# Shaping a nanobody against a Moorena H-type lectin domain protein

The target is an H-type lectin domain-containing protein from an unclassified Moorena.

Target sequence: MVTSHDEHDTHIFGVVGANGSIVSGKGFKVDKKRNGIYIITFDQPFAEYPGVTCTIYGHSWLSFQMSISVVDIKPNYFVCQTSTPDRPEDSGFSFIAVGEV

Starting nanobody: EVQLVESGGGVVQPGRSLRLSCAASGFIFEFNEMHWVRQAPGKGLEWIGYILTERLSDYNPSLKSLVTISRDDSTNTLYLQMNSLRAEDTAIYYCAKNEDGEEGDNNPEYLDYWGKGTLVTVSS

Computed backbone of the complex, before any changes:
Amino acid sequence: MVTSHDEHDTHIFGVVGANGSIVSGKGFKVDKKRNGIYIITFDQPFAEYPGVTCTIYGHSWLSFQMSISVVDIKPNYFVCQTSTPDRPEDSGFSFIAVGEV
Amino acid sequence: EVQLVESGGGVVQPGRSLRLSCAASGFIFEFNEMHWVRQAPGKGLEWIGYILTERLSDYNPSLKSLVTISRDDSTNTLYLQMNSLRAEDTAIYYCAKNEDGEEGDNNPEYLDYWGKGTLVTVSS
């Protein structure tokens, strides 16, 4: 589709539960793999690698000790891993992916 | 049907390197967790490692310095690079996967599909 000359970024964002459920957001699918590993596939690929940021989302004090890393980014998906300091562990998280389409 | 076919085995001298291949068909390879496992003569199955995407893999800690797993999703091929081979690395090497929809596990007992294996013999 050809749009106006005004080039703006597209935002895909959401909240994903520890079990891989989509708590909020549209335009993506979640594939929950083994502990702490999630693949987020975009319904429409970005033109280039999108910028992706994620943060832990949870209800317990354990969330203070958890981290999330984006371990792979492609125009059509990203992979993230949630972990305690010692091992991969499931957690909810929120994310924003931004780029041109 | 799922098919996994290993190749690249043979006789190799200690200290040398060898790369094994696993041709996969009958399933969607991308995002499918793929494993390498080996069995030395008279011994049980030993998990080597797995790979989920080109950038996400993990290894048996005792073998981590010897091996590298890679994949090519455009050709549905899994690879095992082995370096500094020793006589104790003599084994049948298998590629394997779990059933689709199941959570991954490193225990070979939970891997559902296996190739026939390729024999690697490390000998002077």

Numbering is sequential along each chain, without an antibody scheme. The site lies mostly on strands, where a basic stretch (target K32, K33 and R34) adjoins a largely hydrophobic patch (target I37, I39, V71, Y77 and V79) and the acidic target D72. Target residues are always labelled as such, and all others are the nanobody's.

All structures and binding outcomes here are computed predictions, not measurements. Each step is compared with the parent sequence, the best design up to that point.

## The basic stretch and the hydrophobic patch

Problem 1. What does G104S/N106D, in CDR3, do to the starting design?

Solution. It comes out behind in the prediction and is dropped. The hydrogen bond from N106 to target R34 becomes a salt bridge from D106, and S104 rests against that arginine, which the glycine only grazed. However, E103 loses its packing there, so the new contacts may come at the cost of an existing one.

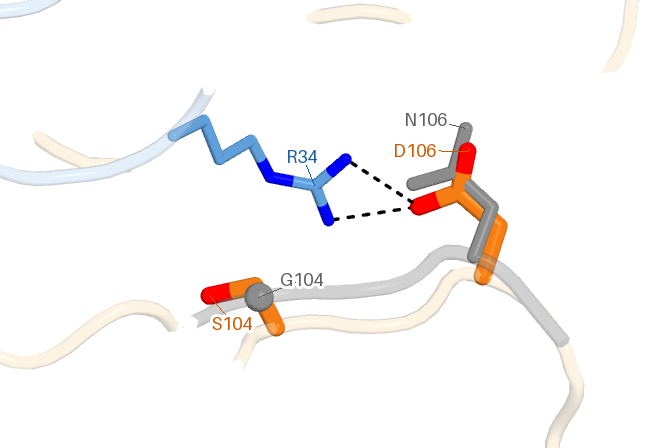
G104S/N106D beside target R34, with old side chains in gray, new ones in orange and target residues in blue. Here and below, any dashes link polar atoms that lie close in one sampled model; the text follows the consensus of the predictions, so the two can differ.

Problem 2. How does F31I/E33D/E103D/D105E, across CDR1 and CDR3, fare?

Solution. It is a far poorer predicted binder, with no reliable placement on the target. In the parent sequence, F31 lies against target I39 and Y77, E33 forms a salt bridge with target R34, and E103 hydrogen-bonds to the backbone of target N35. Shorter acids may lack reach, but no single substitution can be blamed.

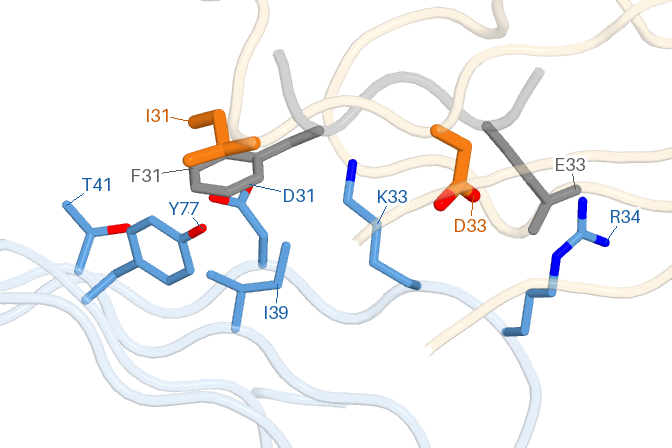
F31I and E33D near target K33, R34, I39 and Y77.

Problem 3. What follows from F31M/L52V/R55H/N106Q, which spans all three CDRs?

Solution. The variant underperforms badly in silico, and its binding mode is uncertain. Every replaced residue had a partner: F31 and L52 shared target I39, R55 leaned on target D72, and N106 hydrogen-bonded to target R34. Reshaping them all together probably disturbs the fit.

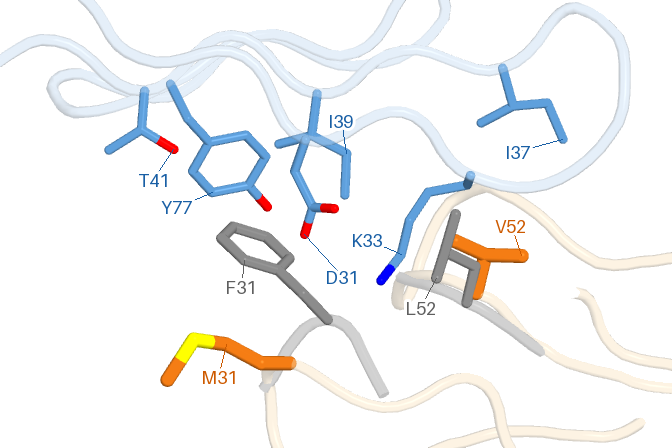
F31M and L52V, laid onto the parent's pose, near target K33, I39 and Y77.

Problem 4. What is the effect of T53M/L56I in CDR2?

Solution. The pair comes out behind in the prediction. L56 sat against target I37 and V71, while T53 only brushed target D72 and V79. Isoleucine branches closer to the backbone than leucine, and methionine is longer than threonine. Either could alter the fit, but there is no trustworthy complex to check.

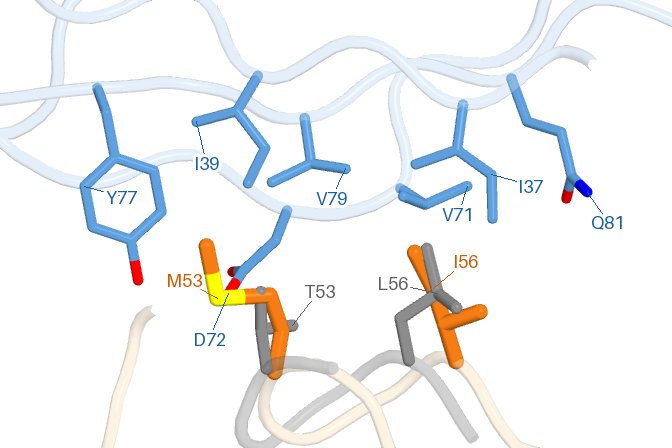
T53M/L56I facing target I37, V71, D72 and V79.

Problem 5. How does E30D/E33T/T53F/E103Y, again across all three CDRs, compare?

Solution. It falls far behind in the prediction and finds no convincing pose. The acids E33 and E103, which both met target R34, are removed, while position 53 gains a bulky ring. Lost charge pairing and crowding are both plausible causes.

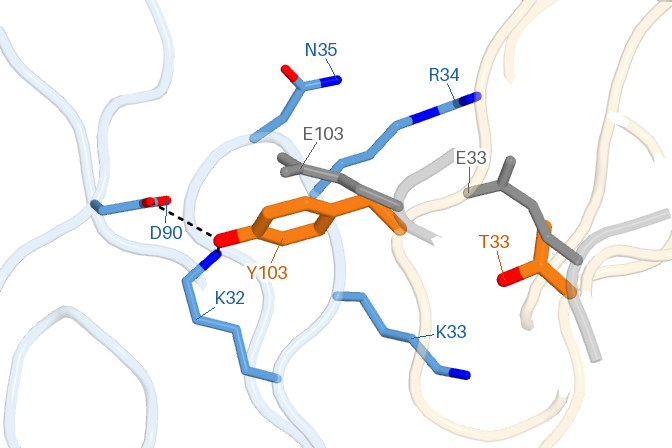
E33T and E103Y near target K32, K33, R34 and N35.

Problem 6. What happens with L56F/G104N, in CDR2 and CDR3?

Solution. This is a poorer predicted binder, whose position on the target is unresolved. Phenylalanine may be too large for the place of L56 on target I37 and V71. Replacing the glycine near target R34 may also restrict CDR3.

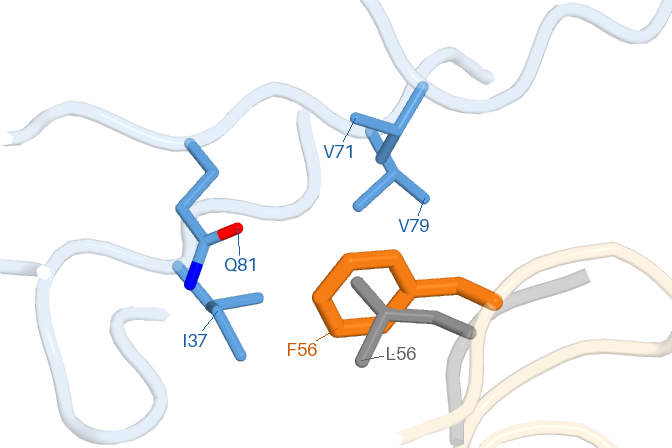
L56F beside target I37, V71, V79 and Q81.

Problem 7. Where does F31W/Y50W/L52V/R55N, in CDR1 and CDR2, land?

Solution. It lands far behind in the prediction, without a dependable pose. Tryptophans replace the rings resting on target I39 and Y77 (F31) and on target R34 (Y50), while two other contact residues shrink. The combined change of shape may suit this surface poorly. The starting design remains the parent sequence.

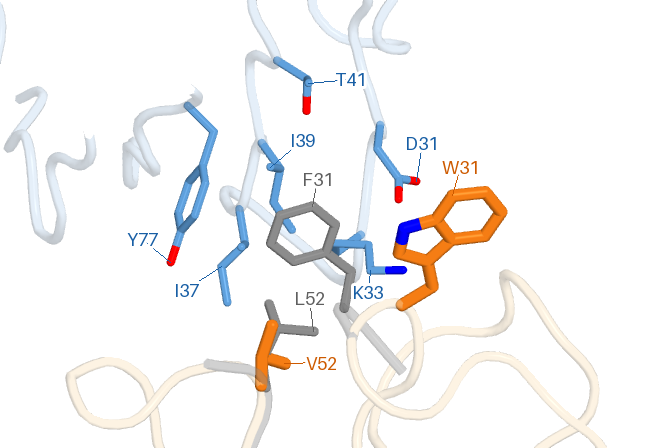
F31W and L52V, superposed on the parent's pose, near target K33, I39 and Y77.

## Around target K32, K33 and R34

Problem 8. What does the single CDR3 substitution E103H do?

Solution. It comes out about level in the prediction and is not kept. E103 lay along target R34 and hydrogen-bonded to the backbone of target N35, whereas histidine makes no lasting contact. E33 gains packing against target R34, which may compensate.

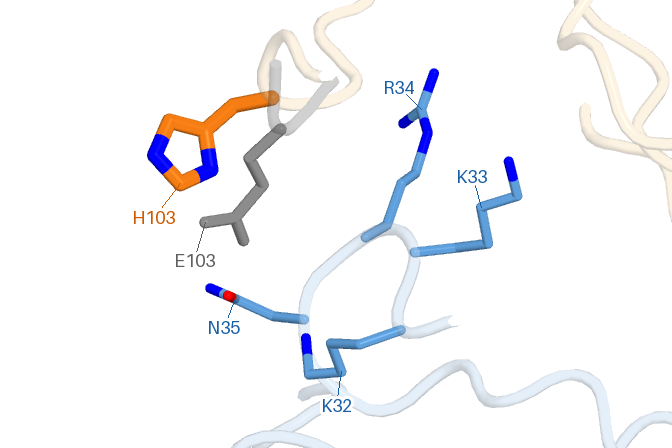
E103H near target K32, K33, R34 and N35.

Problem 9. How does F31L/N98V, in CDR1 and CDR3, perform?

Solution. It roughly ties in silico, so the parent sequence stands. L31 keeps the backbone hydrogen bond to target K33 and the packing against target I39 and Y77, suggesting that a ring is unnecessary. Position 98 has no stable contact either way. E103 leaves target R34 for a salt bridge with target K32, and G104 gains a backbone-to-backbone hydrogen bond with target K33.

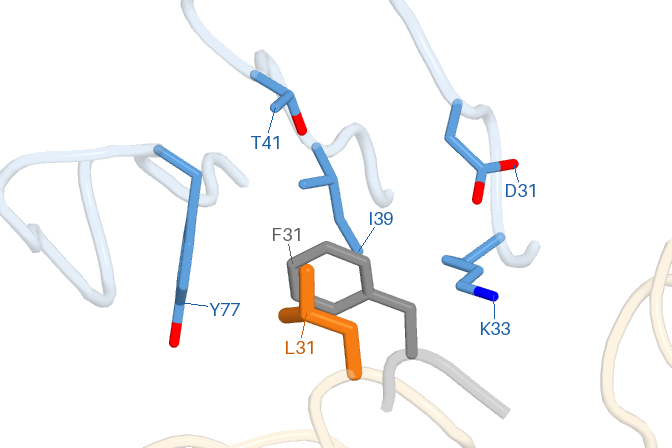
F31L beside target K33, I39 and Y77.

Problem 10. What comes of E30D/Y50R, in CDR1 and CDR2?

Solution. The result is a much poorer predicted binder with no credible pose. Y50 lay against target R34, so an arginine there plausibly brings like charges together. E30 only skimmed target Y77, making Y50R the likelier cause, though this step does not isolate it.

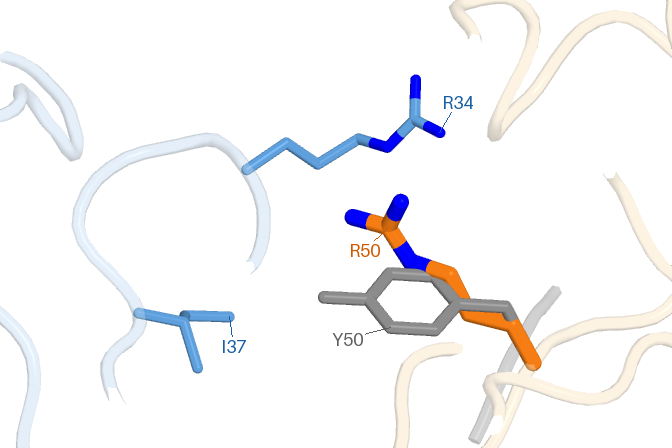
Y50R beside target R34 and I37.

Problem 11. How does the design respond to D105Q in CDR3?

Solution. Predicted binding is essentially unchanged, and the substitution is not adopted. Both side chains make only glancing contact with target R34, so this negative charge appears to contribute little.

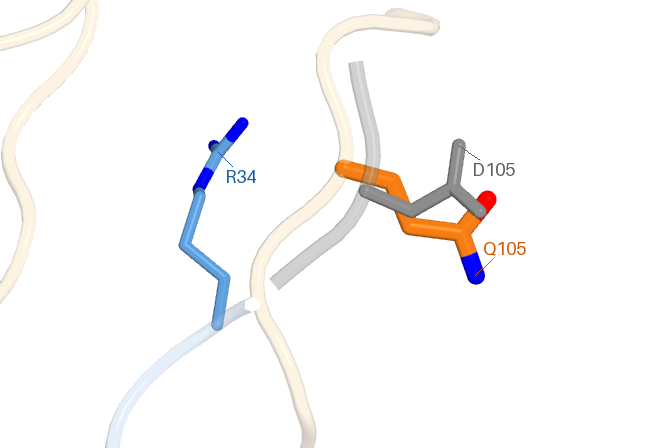
D105Q near target R34.

Problem 12. What is the outcome of L52K/E54D in CDR2?

Solution. It underperforms by a wide margin in silico and cannot be placed reliably. L52 nestled against target K33 and I39, so lysine would put a positive charge between another lysine and a hydrophobic side chain. That is a plausible cause, although a role for E54, which hardly reached target K74, cannot be excluded.

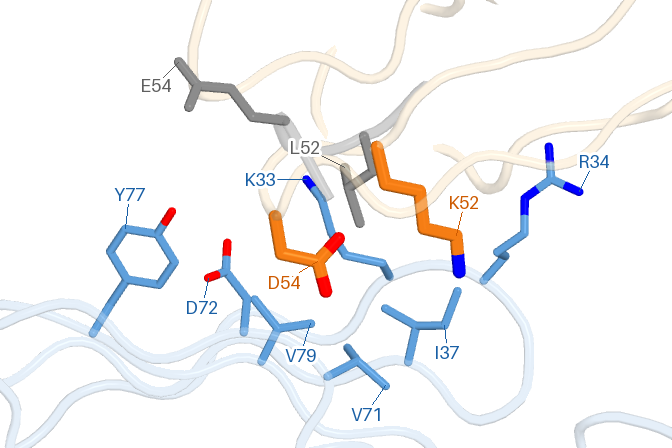
L52K/E54D, laid onto the parent's pose, near target K33, I37, V71 and D72.

Problem 13. What does I28T/F31L do in CDR1?

Solution. It comes out ahead in the prediction and becomes the parent sequence. L31 preserves the contacts of F31. E103 moves off target R34 to form a salt bridge with target K32 and lie against target K33, whose backbone now hydrogen-bonds to that of G104.

Much of this also happens in step 9, where F31L brings no net gain alongside N98V. The partner substitution therefore seems to matter, but neither I28 nor T28 holds a target contact, and the contacts do not explain how.

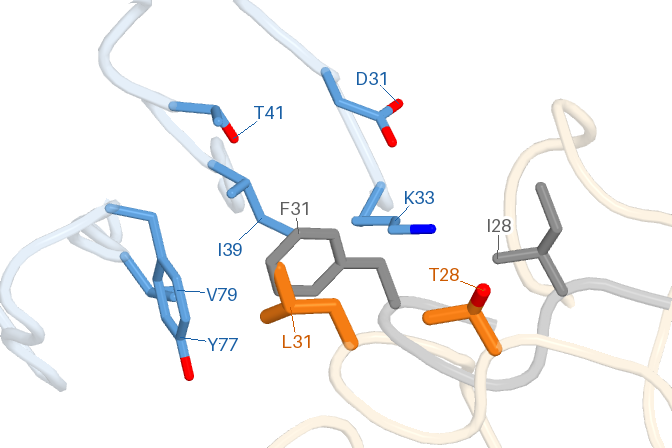
I28T/F31L with target K33, I39 and Y77.

Problem 14. What happens when E33V is made in CDR1?

Solution. The variant outperforms the parent sequence in silico and is carried forward. The salt bridge to target R34 disappears, and valine makes no persistent contact. In CDR3, E102 takes over from E103 at target K32 and K33, salt bridge included, while G104 loses its backbone bond. Burying a glutamate costs it favorable contact with water, and the salt bridge at position 33 may not have repaid that cost.

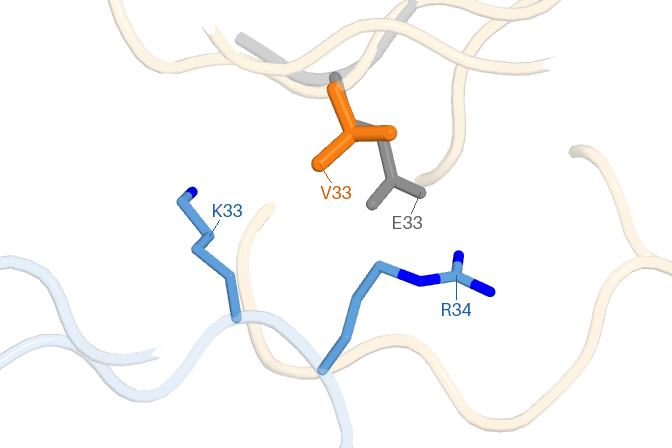
E33V beside target K33 and R34.

## The edge at target V71 and D72

Problem 15. What does T53H do in CDR2?

Solution. It is a far poorer predicted binder and is set aside. In the current parent sequence, T53 hydrogen-bonds to target D72, while the histidine variant has no well-defined pose. The larger ring may be hard to accommodate with the loops as they stand.

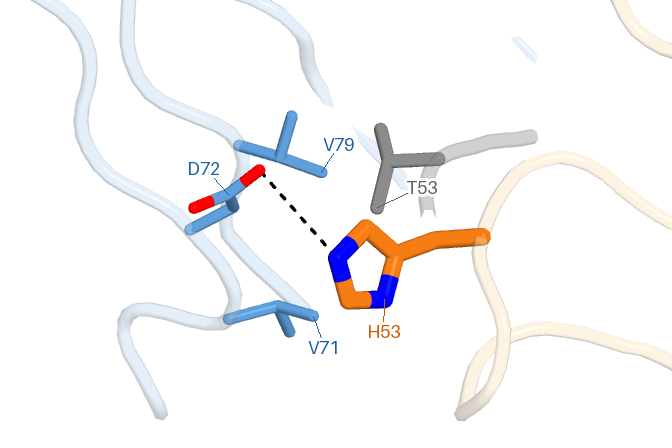
T53H near target V71, D72 and V79.

Problem 16. How does T53H/S57M/N98V/G104S, in CDR2 and CDR3, fare?

Solution. It is a better predicted binder, and all four substitutions are kept. H53 retains the hydrogen bond to target D72 and also presses against target V71 and D72. S104, unlike the glycine in the parent sequence, pairs its backbone with that of target K33 and hydrogen-bonds to target R34. V33 now meets target K33 and R34, and L56 reaches target Q81. In exchange, R55 leaves target D72 and E102 leaves target K32.

Neither M57 nor V98 has a steady contact, though they may shape the loops. Since T53H alone falls far behind, its effect evidently depends on one or more of its companions, but this step cannot say which.

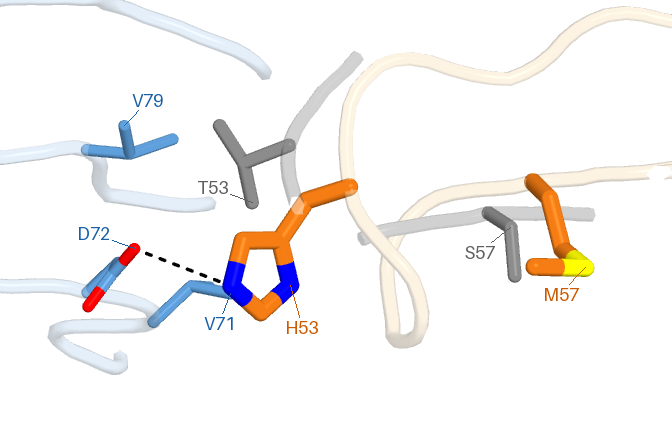
T53H and S57M with target V71, D72 and V79.

## The whole interface

The best design overall carries I28T/F31L/E33V/T53H/S57M/N98V/G104S. It comes out far ahead of the start in the prediction, with moderate confidence in the modelled interface.

Final nanobody: EVQLVESGGGVVQPGRSLRLSCAASGFTFELNVMHWVRQAPGKGLEWIGYILHERLMDYNPSLKSLVTISRDDSTNTLYLQMNSLRAEDTAIYYCAKVEDGEESDNNPEYLDYWGKGTLVTVSS

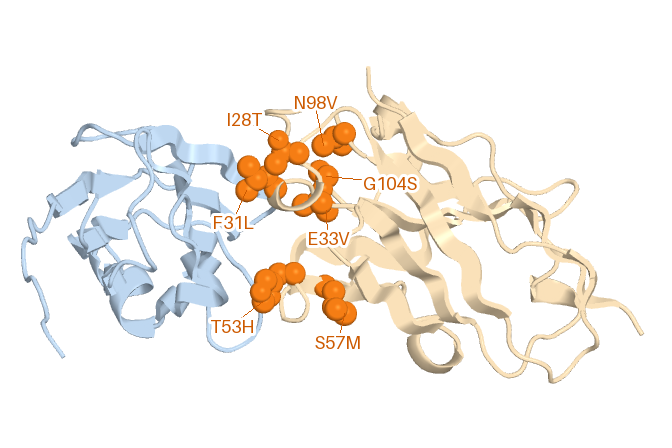
The final complex, with the target in pale blue, the nanobody in pale orange and side chains that differ from the start as orange spheres.

On the hydrophobic patch, the predictions favor medium-sized aliphatic side chains: L31 on target I39 and Y77, L52 on target K33 and I39, and L56 on target I37 and V71. Beside it, they favor a hydrogen-bonding partner for target D72 at position 53, either threonine or, only with accompanying substitutions, histidine.

Along the basic stretch, they favor valine over glutamate at position 33. The best design surrounds target R34 with the aromatic Y50 and the neutral, polar S104 and N106, and offers target K32 a CDR3 glutamate, E103.

The predictions argue against adding salt bridges for their own sake. More tentatively, because these substitutions are tried only in groups, they suggest avoiding positive charge at positions 50 and 52, and larger aromatic side chains at 31, 50 and 56.